# Side-chain changes in a minibinder against a Bacteroidota receiver domain

A tyrosine, offering both an aromatic ring and a hydroxyl group, sits on a helix at the site examined here. It belongs to the target, a response regulator receiver domain-containing protein from Bacteroidota.

Target sequence: MKNLKMILIEDDSKKIDDIRIYVTTKLKFPDFTVKESYQSGVKEILTNDYDLLLLDMSIPTFDKTPFESGGHYEKFGGYKVLKEIVRKKRPIKTILITMFDDFGESDISITLSQIDQSLAEQFAGLYLGSVFYNARENKWQEDLKRIIEEV

Starting minibinder: MSKEERRALIDREIGIIAARANRGISDEEAKALIDRLARFFAEHIGGKTYEEMRADLYRRYERKAERSPKPGRPKSAFVLLLMDLFDERNQ

Predicted complex (target, then binder):
């Protein structure tokens, strides 16, 4: 496989650890950066070059500090990241990795499948697809590897 | 109306509209749903008139449709508009 410089925008520590360990130790991509919010993720992308963006859909607006809670969660913050990096002319091939849970909003018909199709159409050539993450299973690893092999 | 009540009201309306757009929709059907959204915001949320809200939503929908590499995908443009509105209710 090519050496790819990767950035993950994700705030869940367990999910971060799972993805980092798999990508760096099993897939052998040691150049791996994590940012935990919309603001820090976009800032990093605007200032440094990356080959692949691994992106959660729901992310906080900014990093937590002793004086700030990180703002609210943007349910479609990943979409906002994609729009902003394209607007700023910093396009990066992107894989969505999400535990998108619409159970508490079960009557909302915006599903992962509809989001995936809409992003694929809007960001053709950049958006590579989505991976459903479940901490109790390893299927996301196979799905992620499959997409990365096509980069 | 409290911030939480406003958010819940917007979420319910977006959910109903998203369910109606779930199958493929035409440009005309998308615009009819935009008219419904504009009336909802003007009548129940406030801040902008129906005409102001309609003009804003139409412009945003059309811009998303123009960015698509495959022309004539109203469902995708409309879904992306709903995603924006959903996040904006927290602002």
């Amino acid at each position: 496989m090519k050496n790819l410089k990767m950035i993950l925008i994700e705030d869940d520590s367990k999910k971060i650890d799972d993805i980092r360990i798999y990508v760096t130790t099993k897939l052998k991509f040691p150049d791996f950066t994590v940012k935990e919010s919309y603001q820090s993720g976009v800032k990093e992308i605007l200032t440094n070059d990356y080959d692949l963006l691994l992106l959660d859909m729901s992310i906080p607006t900014f990093d937590k500090t002793p004086f700030e809670s990180g703002g609210h969660y943007e349910k479609f913050g990943g979409y906002k990241v994609l729009k902003e990096i394209v607007r700023k002319k910093r396009p990066i091939k992107t894989i969505l990795i999400t535990m998108f849970d619409d159970f508490g909003e079960s009557d909302i018909s915006i599903t992962l499948s509809q989001i995936d199709q809409s992003l694929a159409e809007q960001f053709a050539g950049l958006y590579l697809g989505s991976v459903f993450y479940n901490a109790r299973e390893n299927k996301w690893q196979e799905d992620l590897k499959r997409i990365i092999e096509e980069v | 109306m409290s911030k939480e009540e406003r958010r819940a009201l917007i979420d319910r309306e977006i959910g109903i509209i998203a369910a109606r757009a779930n199958r493929g929709i035409s440009d005309e059907e998308a615009k009819a749903l935009i008219d419904r959204l504009a009336r909802f915001f003007a009548e129940h949320i406030g801040g902008k008139t129906y005409e102001e809200m309609r003009a804003d939503l139409y412009r945003r929908y059309e811009r998303k449709a123009e960015r698509s590499p495959k022309p004539g995908r109203p469902k995708s443009a409309f879904v992306l508009l709903l995603m924006d509105l959903f996040d904006e209710r927290n602002q």

Every structure and every judgement of binding below comes from computation, not experiment. Each candidate is made from the best design so far, called the reference, and compared with it. Residues belong to the binder unless marked as the target's.

## G72N+D87I

With the starting design as the baseline, G72N+D87I raises predicted affinity. The start has no reliable placement on the target, whereas I87, on helix 4, now rests against target E74, F76, Y79 and K80. Isoleucine plausibly suits these rings and side-chain stems better than aspartate. N72, in a loop, makes no lasting contact, although the two effects cannot be separated. This candidate becomes the reference.

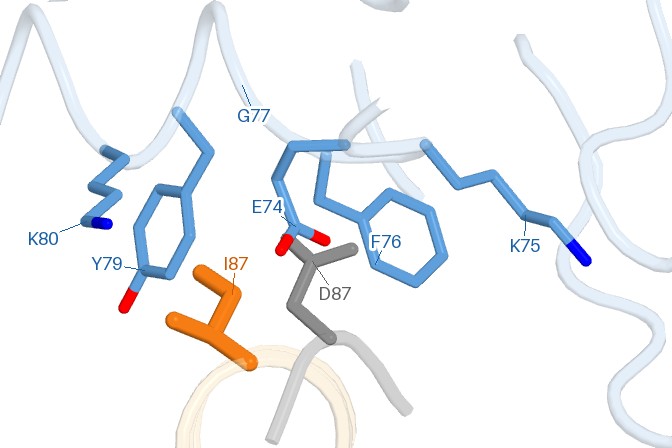
D87I beside target E74, F76, Y79 and K80, with the old side chain gray, the new one orange and target residues blue. The close-ups each come from a single predicted structure, whose polar contacts are dashed; the description keeps to bonds found in a majority of the models.

## R7H+N22L+S68Y

With R7H+N22L+S68Y installed, the design is expected to be an inferior binder. On helix 1, N22 hydrogen-bonds to target Q114 and the target S109 backbone, while leucine only lies against target I110 and Q114. That loss may outweigh the gains of loop residue Y68, which meets target E121 and Q122 and bonds to the latter's backbone. Position 7 stays unengaged. The reference stands.

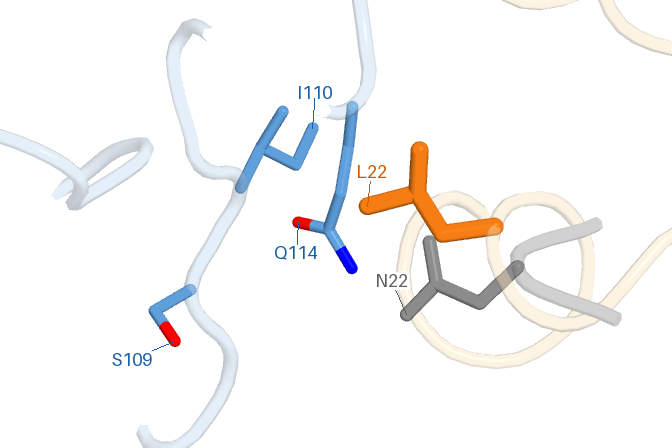
N22L near target S109, I110 and Q114.

## I14L+N90T

I14L+N90T seems binding-neutral in the prediction. Position 14 loses its packing against target I108, and position 90 its hydrogen bond and packing with target H72. Both interactions appear dispensable here, but neither change is kept.

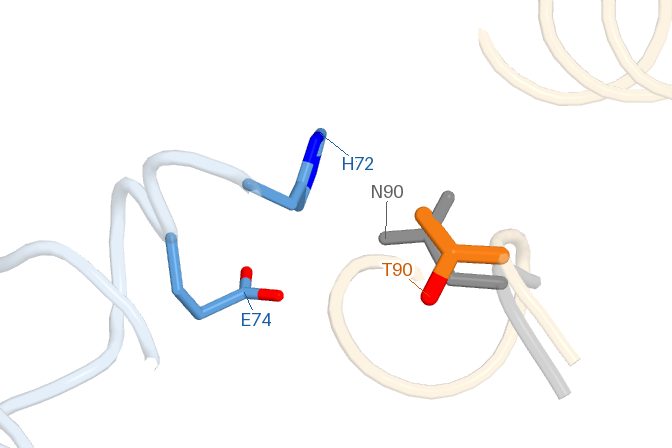
N90T near target H72 and E74.

## A18L+K75S+D84Y

Relative to the reference, A18L+K75S+D84Y sharply lowers computed affinity, leaving no dependable binding mode. In the reference, D84 on helix 4 hydrogen-bonds to target Y79 and forms a salt bridge with target K83, which tyrosine cannot reproduce. Leucine may also crowd the place where A18 grazes target I108, S109 and I110, and serine shortens a side chain that lay against target Q114. The set is discarded.

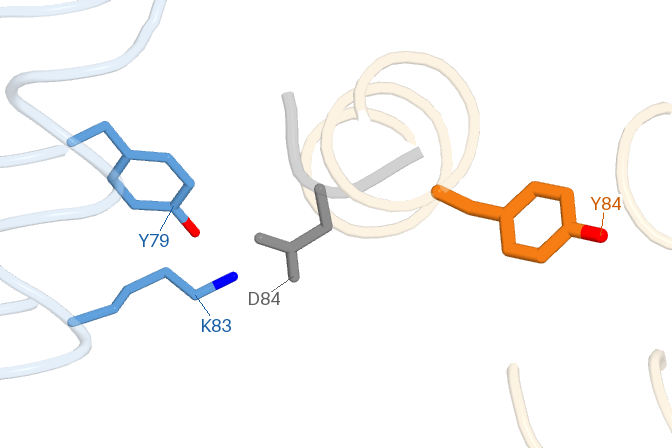
D84Y laid onto the reference pose, beside target Y79 and K83.

## D11E+P69R+K70G

Carrying D11E+P69R+K70G, the design is predicted to be a far superior binder. Loop residue P69 simply leans on target E121, whereas R69 forms a backbone-to-backbone hydrogen bond with it and contacts target A124. Replacing proline frees a backbone amide, and the adjacent glycine may help the loop settle. S68 also gains a bond to target E121, though R67 loses its packing against target Q122. Position 11 has no stable contact before or after. All three changes carry forward.

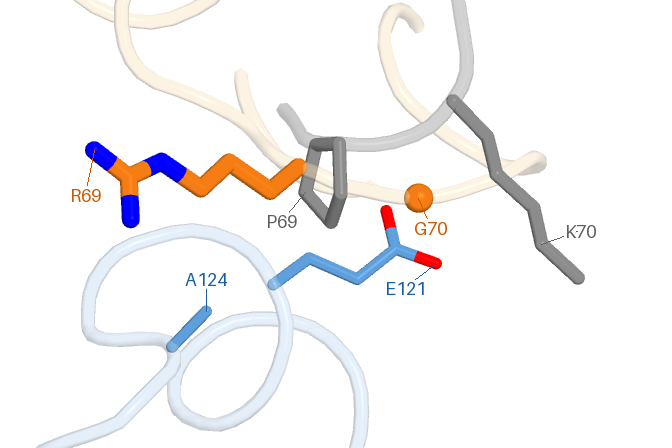
P69R+K70G beside target E121 and A124.

## L37A+K64L+K75S

In the model, L37A+K64L+K75S seems to help binding. The changed residues explain little directly: position 37 has no persistent partner, and 64 and 75 only brush the target before and after. New hydrogen bonds appear elsewhere, joining the G15 backbone to that of target D107, N72 to target Q117, and the S76 backbone to target S118. The binder may be reseating, as target Y79 loses its bond with D84 and its packing with I87. This is the new reference.

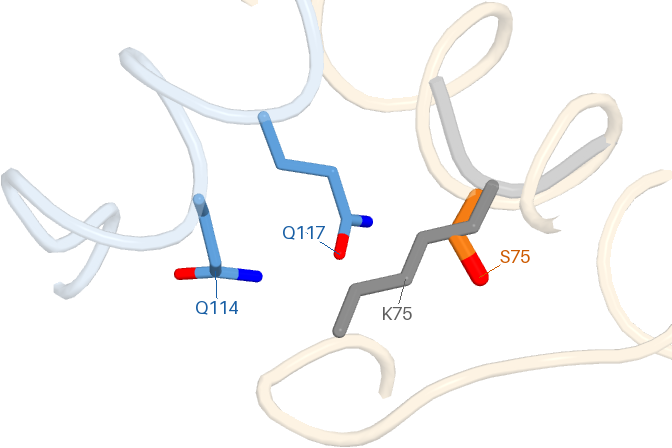
K75S near target Q114 and Q117.

## E11V+D84Y+N90H

Against the reference, E11V+D84Y+N90H greatly reduces predicted affinity, and no credible complex emerges. E11 had lain against target I108, near the like charge of target E105, while N90 only skimmed target H72 and E74. D84Y again removes the salt bridge to target K83, making it the likeliest cause, though it is not tested alone. Nothing is retained.

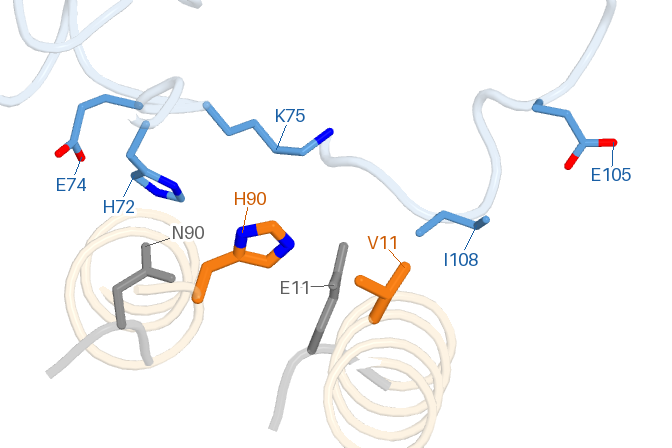
E11V+N90H with target H72, E74, E105 and I108.

## E11D+R12E+D84P

With E11D+R12E+D84P in place, a much poorer binder is expected, again without a reliable placement. Proline removes the D84 salt bridge and probably distorts helix 4. R12E puts an acid where arginine grazed target D107, which could add repulsion, while E11D merely restores the starting residue. The reference is unchanged.

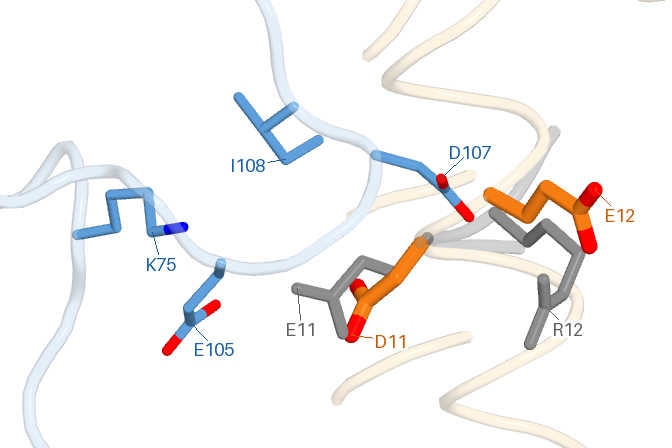
E11D+R12E laid onto the reference pose, near target E105, D107 and I108.

## E11W+A19T+R67T

E11W+A19T+R67T appears to hurt modelled binding. Tryptophan trades target I108 for a broad patch of target K75, F76 and F103 to E105. T67 gains a hydrogen bond to target Q122, and position 19 remains peripheral. However, I14 no longer packs against target I108, and G15 and S68 lose their bonds to target D107 and E121, respectively. The large ring may shift helix 1 at a cost that new contacts do not repay. The candidate is set aside.

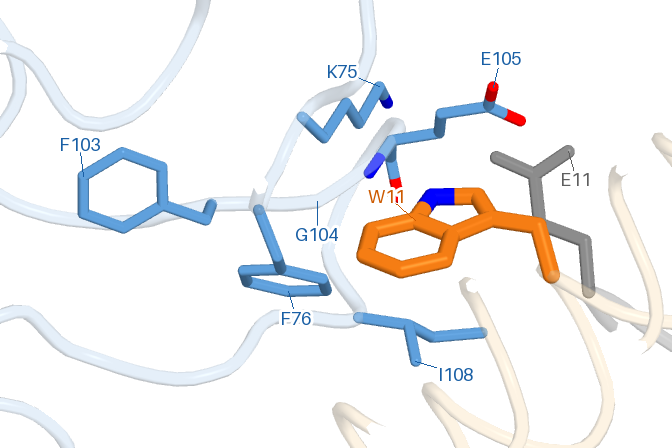
E11W among target K75, F76, F103, E105 and I108.

## I17L+N22E+R67A

Taking the reference as the baseline, I17L+N22E+R67A raises computed affinity. N22 by now only grazes target Q114, whereas the longer, still polar glutamate settles against it. Position 17 stays unengaged, and A67, like the arginine, just brushes target E121 and Q122. The backbone bond to target Q114 moves from A21 to A18, and D84 regains its bond to target Y79, although I14 and G15 lose interactions. A better seating of helix 1 is one possible reading. All three changes enter the reference.

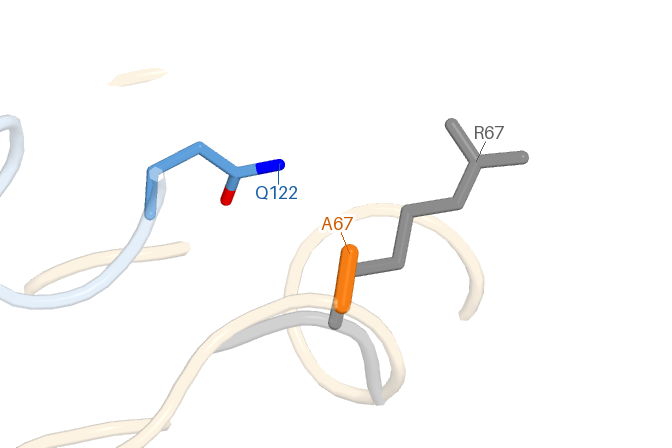
R67A near target Q122.

## M53L+F86Y

With M53L+F86Y installed, the design is predicted to be an equivalent binder. Either ring at position 86 lies against target K75 and F76, so the hydroxyl seems to add little. Position 53 has no lasting partner, and a new contact between M83 and target M57 brings no evident benefit. The changes are not adopted.

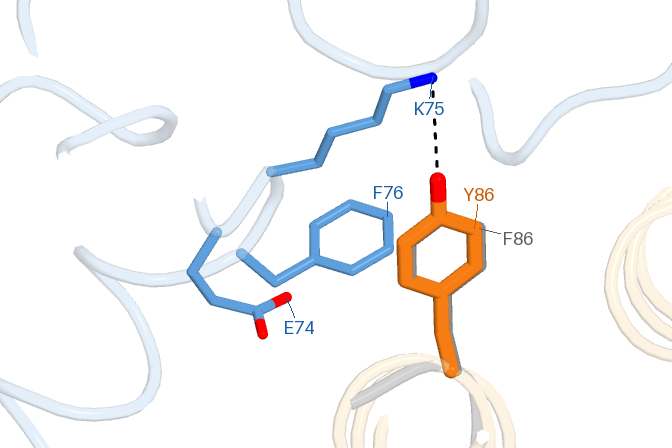
F86Y beside target E74, K75 and F76.

## I16W+R69N+S76L

I16W+R69N+S76L seems to hurt predicted binding severely. Leucine at 76 keeps the backbone bond to target S118 but lacks the hydroxyl that bonded to target E121. Nearby N72 also loses its bonds to that glutamate and its packing against target Q117, suggesting that a connected polar network is disturbed. N69 retains a backbone bond to target E121, while position 16 loses a marginal contact with target I108. The reference stands.

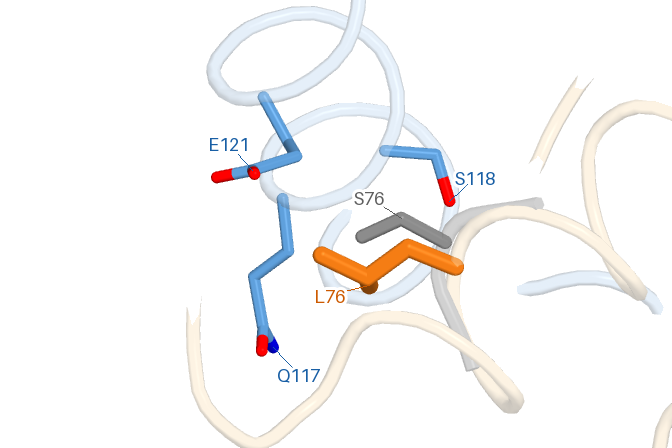
S76L beside target Q117, S118 and E121.

## A67L+M83F+I87H

Compared with the reference, A67L+M83F+I87H steeply lowers expected affinity, and the binder has no convincing placement. Flexible M83 had fitted among target F76, Y79 and I115, with I87 against target E74, F76 and K80. A rigid phenyl ring and a more polar histidine may fit this patch poorly. A67 made only glancing contact, but leucine there could also contribute. None is kept.

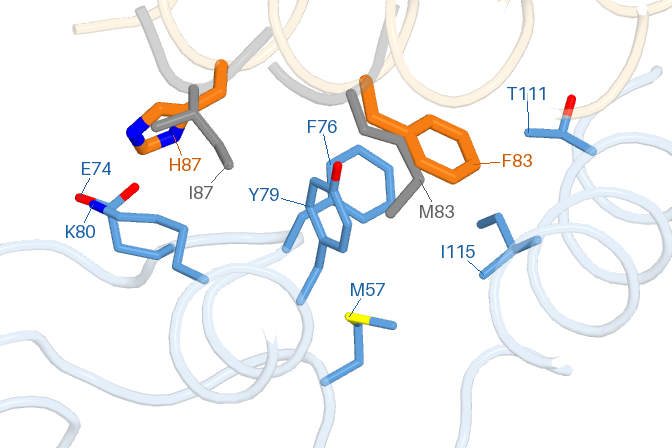
M83F+I87H among target E74, F76, Y79, K80 and I115.

## N72K+S76Q+V79Y

With N72K+S76Q+V79Y, the design is modelled as a far inferior binder. K72 loses the asparagine's hydrogen bonds to target Q117 and E121, and Q76 loses the serine's bonds to target S118 and E121. The tyrosine replacing V79 bonds to target Q114, but A18 and E22 lose their hold on that residue, and R69 its backbone bond to target E121. The larger side chains may wedge the surfaces apart. The set is dropped.

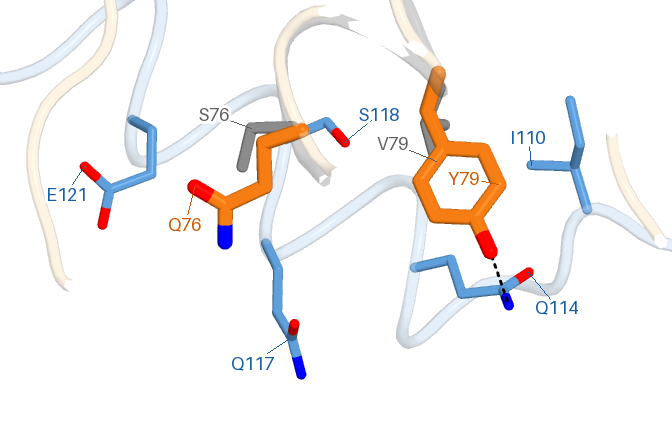
S76Q+V79Y near target Q114, Q117, S118 and E121.

## A8R+F86Y

A8R+F86Y looks neutral for computed binding. Position 8 forms no stable contact in either form, and tyrosine again stands in for phenylalanine against target K75 and F76. The reference is retained.

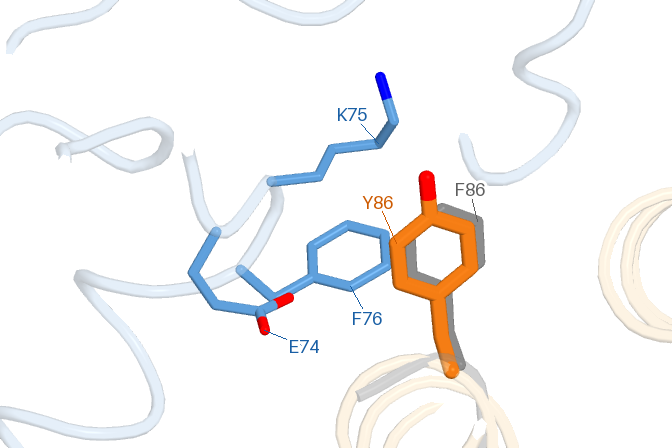
F86Y with target E74, K75 and F76.

## The resulting design and the target's preferences

The best design is the candidate that adds I17L+N22E+R67A to G72N+D87I, D11E+P69R+K70G and L37A+K64L+K75S. Its interface is confidently modelled, and it is predicted to bind far better than the start.

Final sequence: MSKEERRALIEREIGILAARAERGISDEEAKALIDRAARFFAEHIGGKTYEEMRADLYRRYERLAEASRGPNRPSSAFVLLLMDLFIERNQ

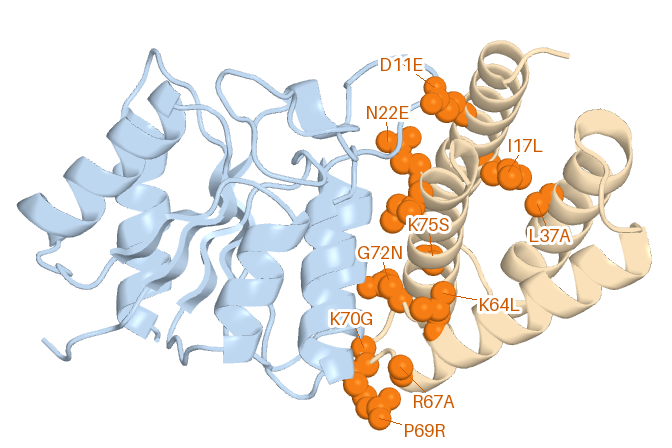
The final complex, with the target pale blue, the binder pale orange and side chains that differ from the start as orange spheres.

The predictions favor an interface carried by helix 4 and the loop before it, although preferences at single positions are inferences from grouped changes. Nonpolar L80, M83 and I87 cover the patch around target F76 and Y79, with either phenylalanine or tyrosine at 86. At its edge, aspartate at 84 pairs with target Y79 and K83. Around target Q117, S118 and E121, the models favor compact hydrogen-bonding residues, N72 and S76, and a non-proline backbone at 69. Target Q114 is met by V79, the A18 backbone and a polar side chain at 22.

The predictions argue against tyrosine or proline at 84, rings at 83 and 87 together, and larger side chains at 18, 72, 76 and 79. Added bulk is best avoided wherever it costs the hydrogen bonds to target Q114 and E121.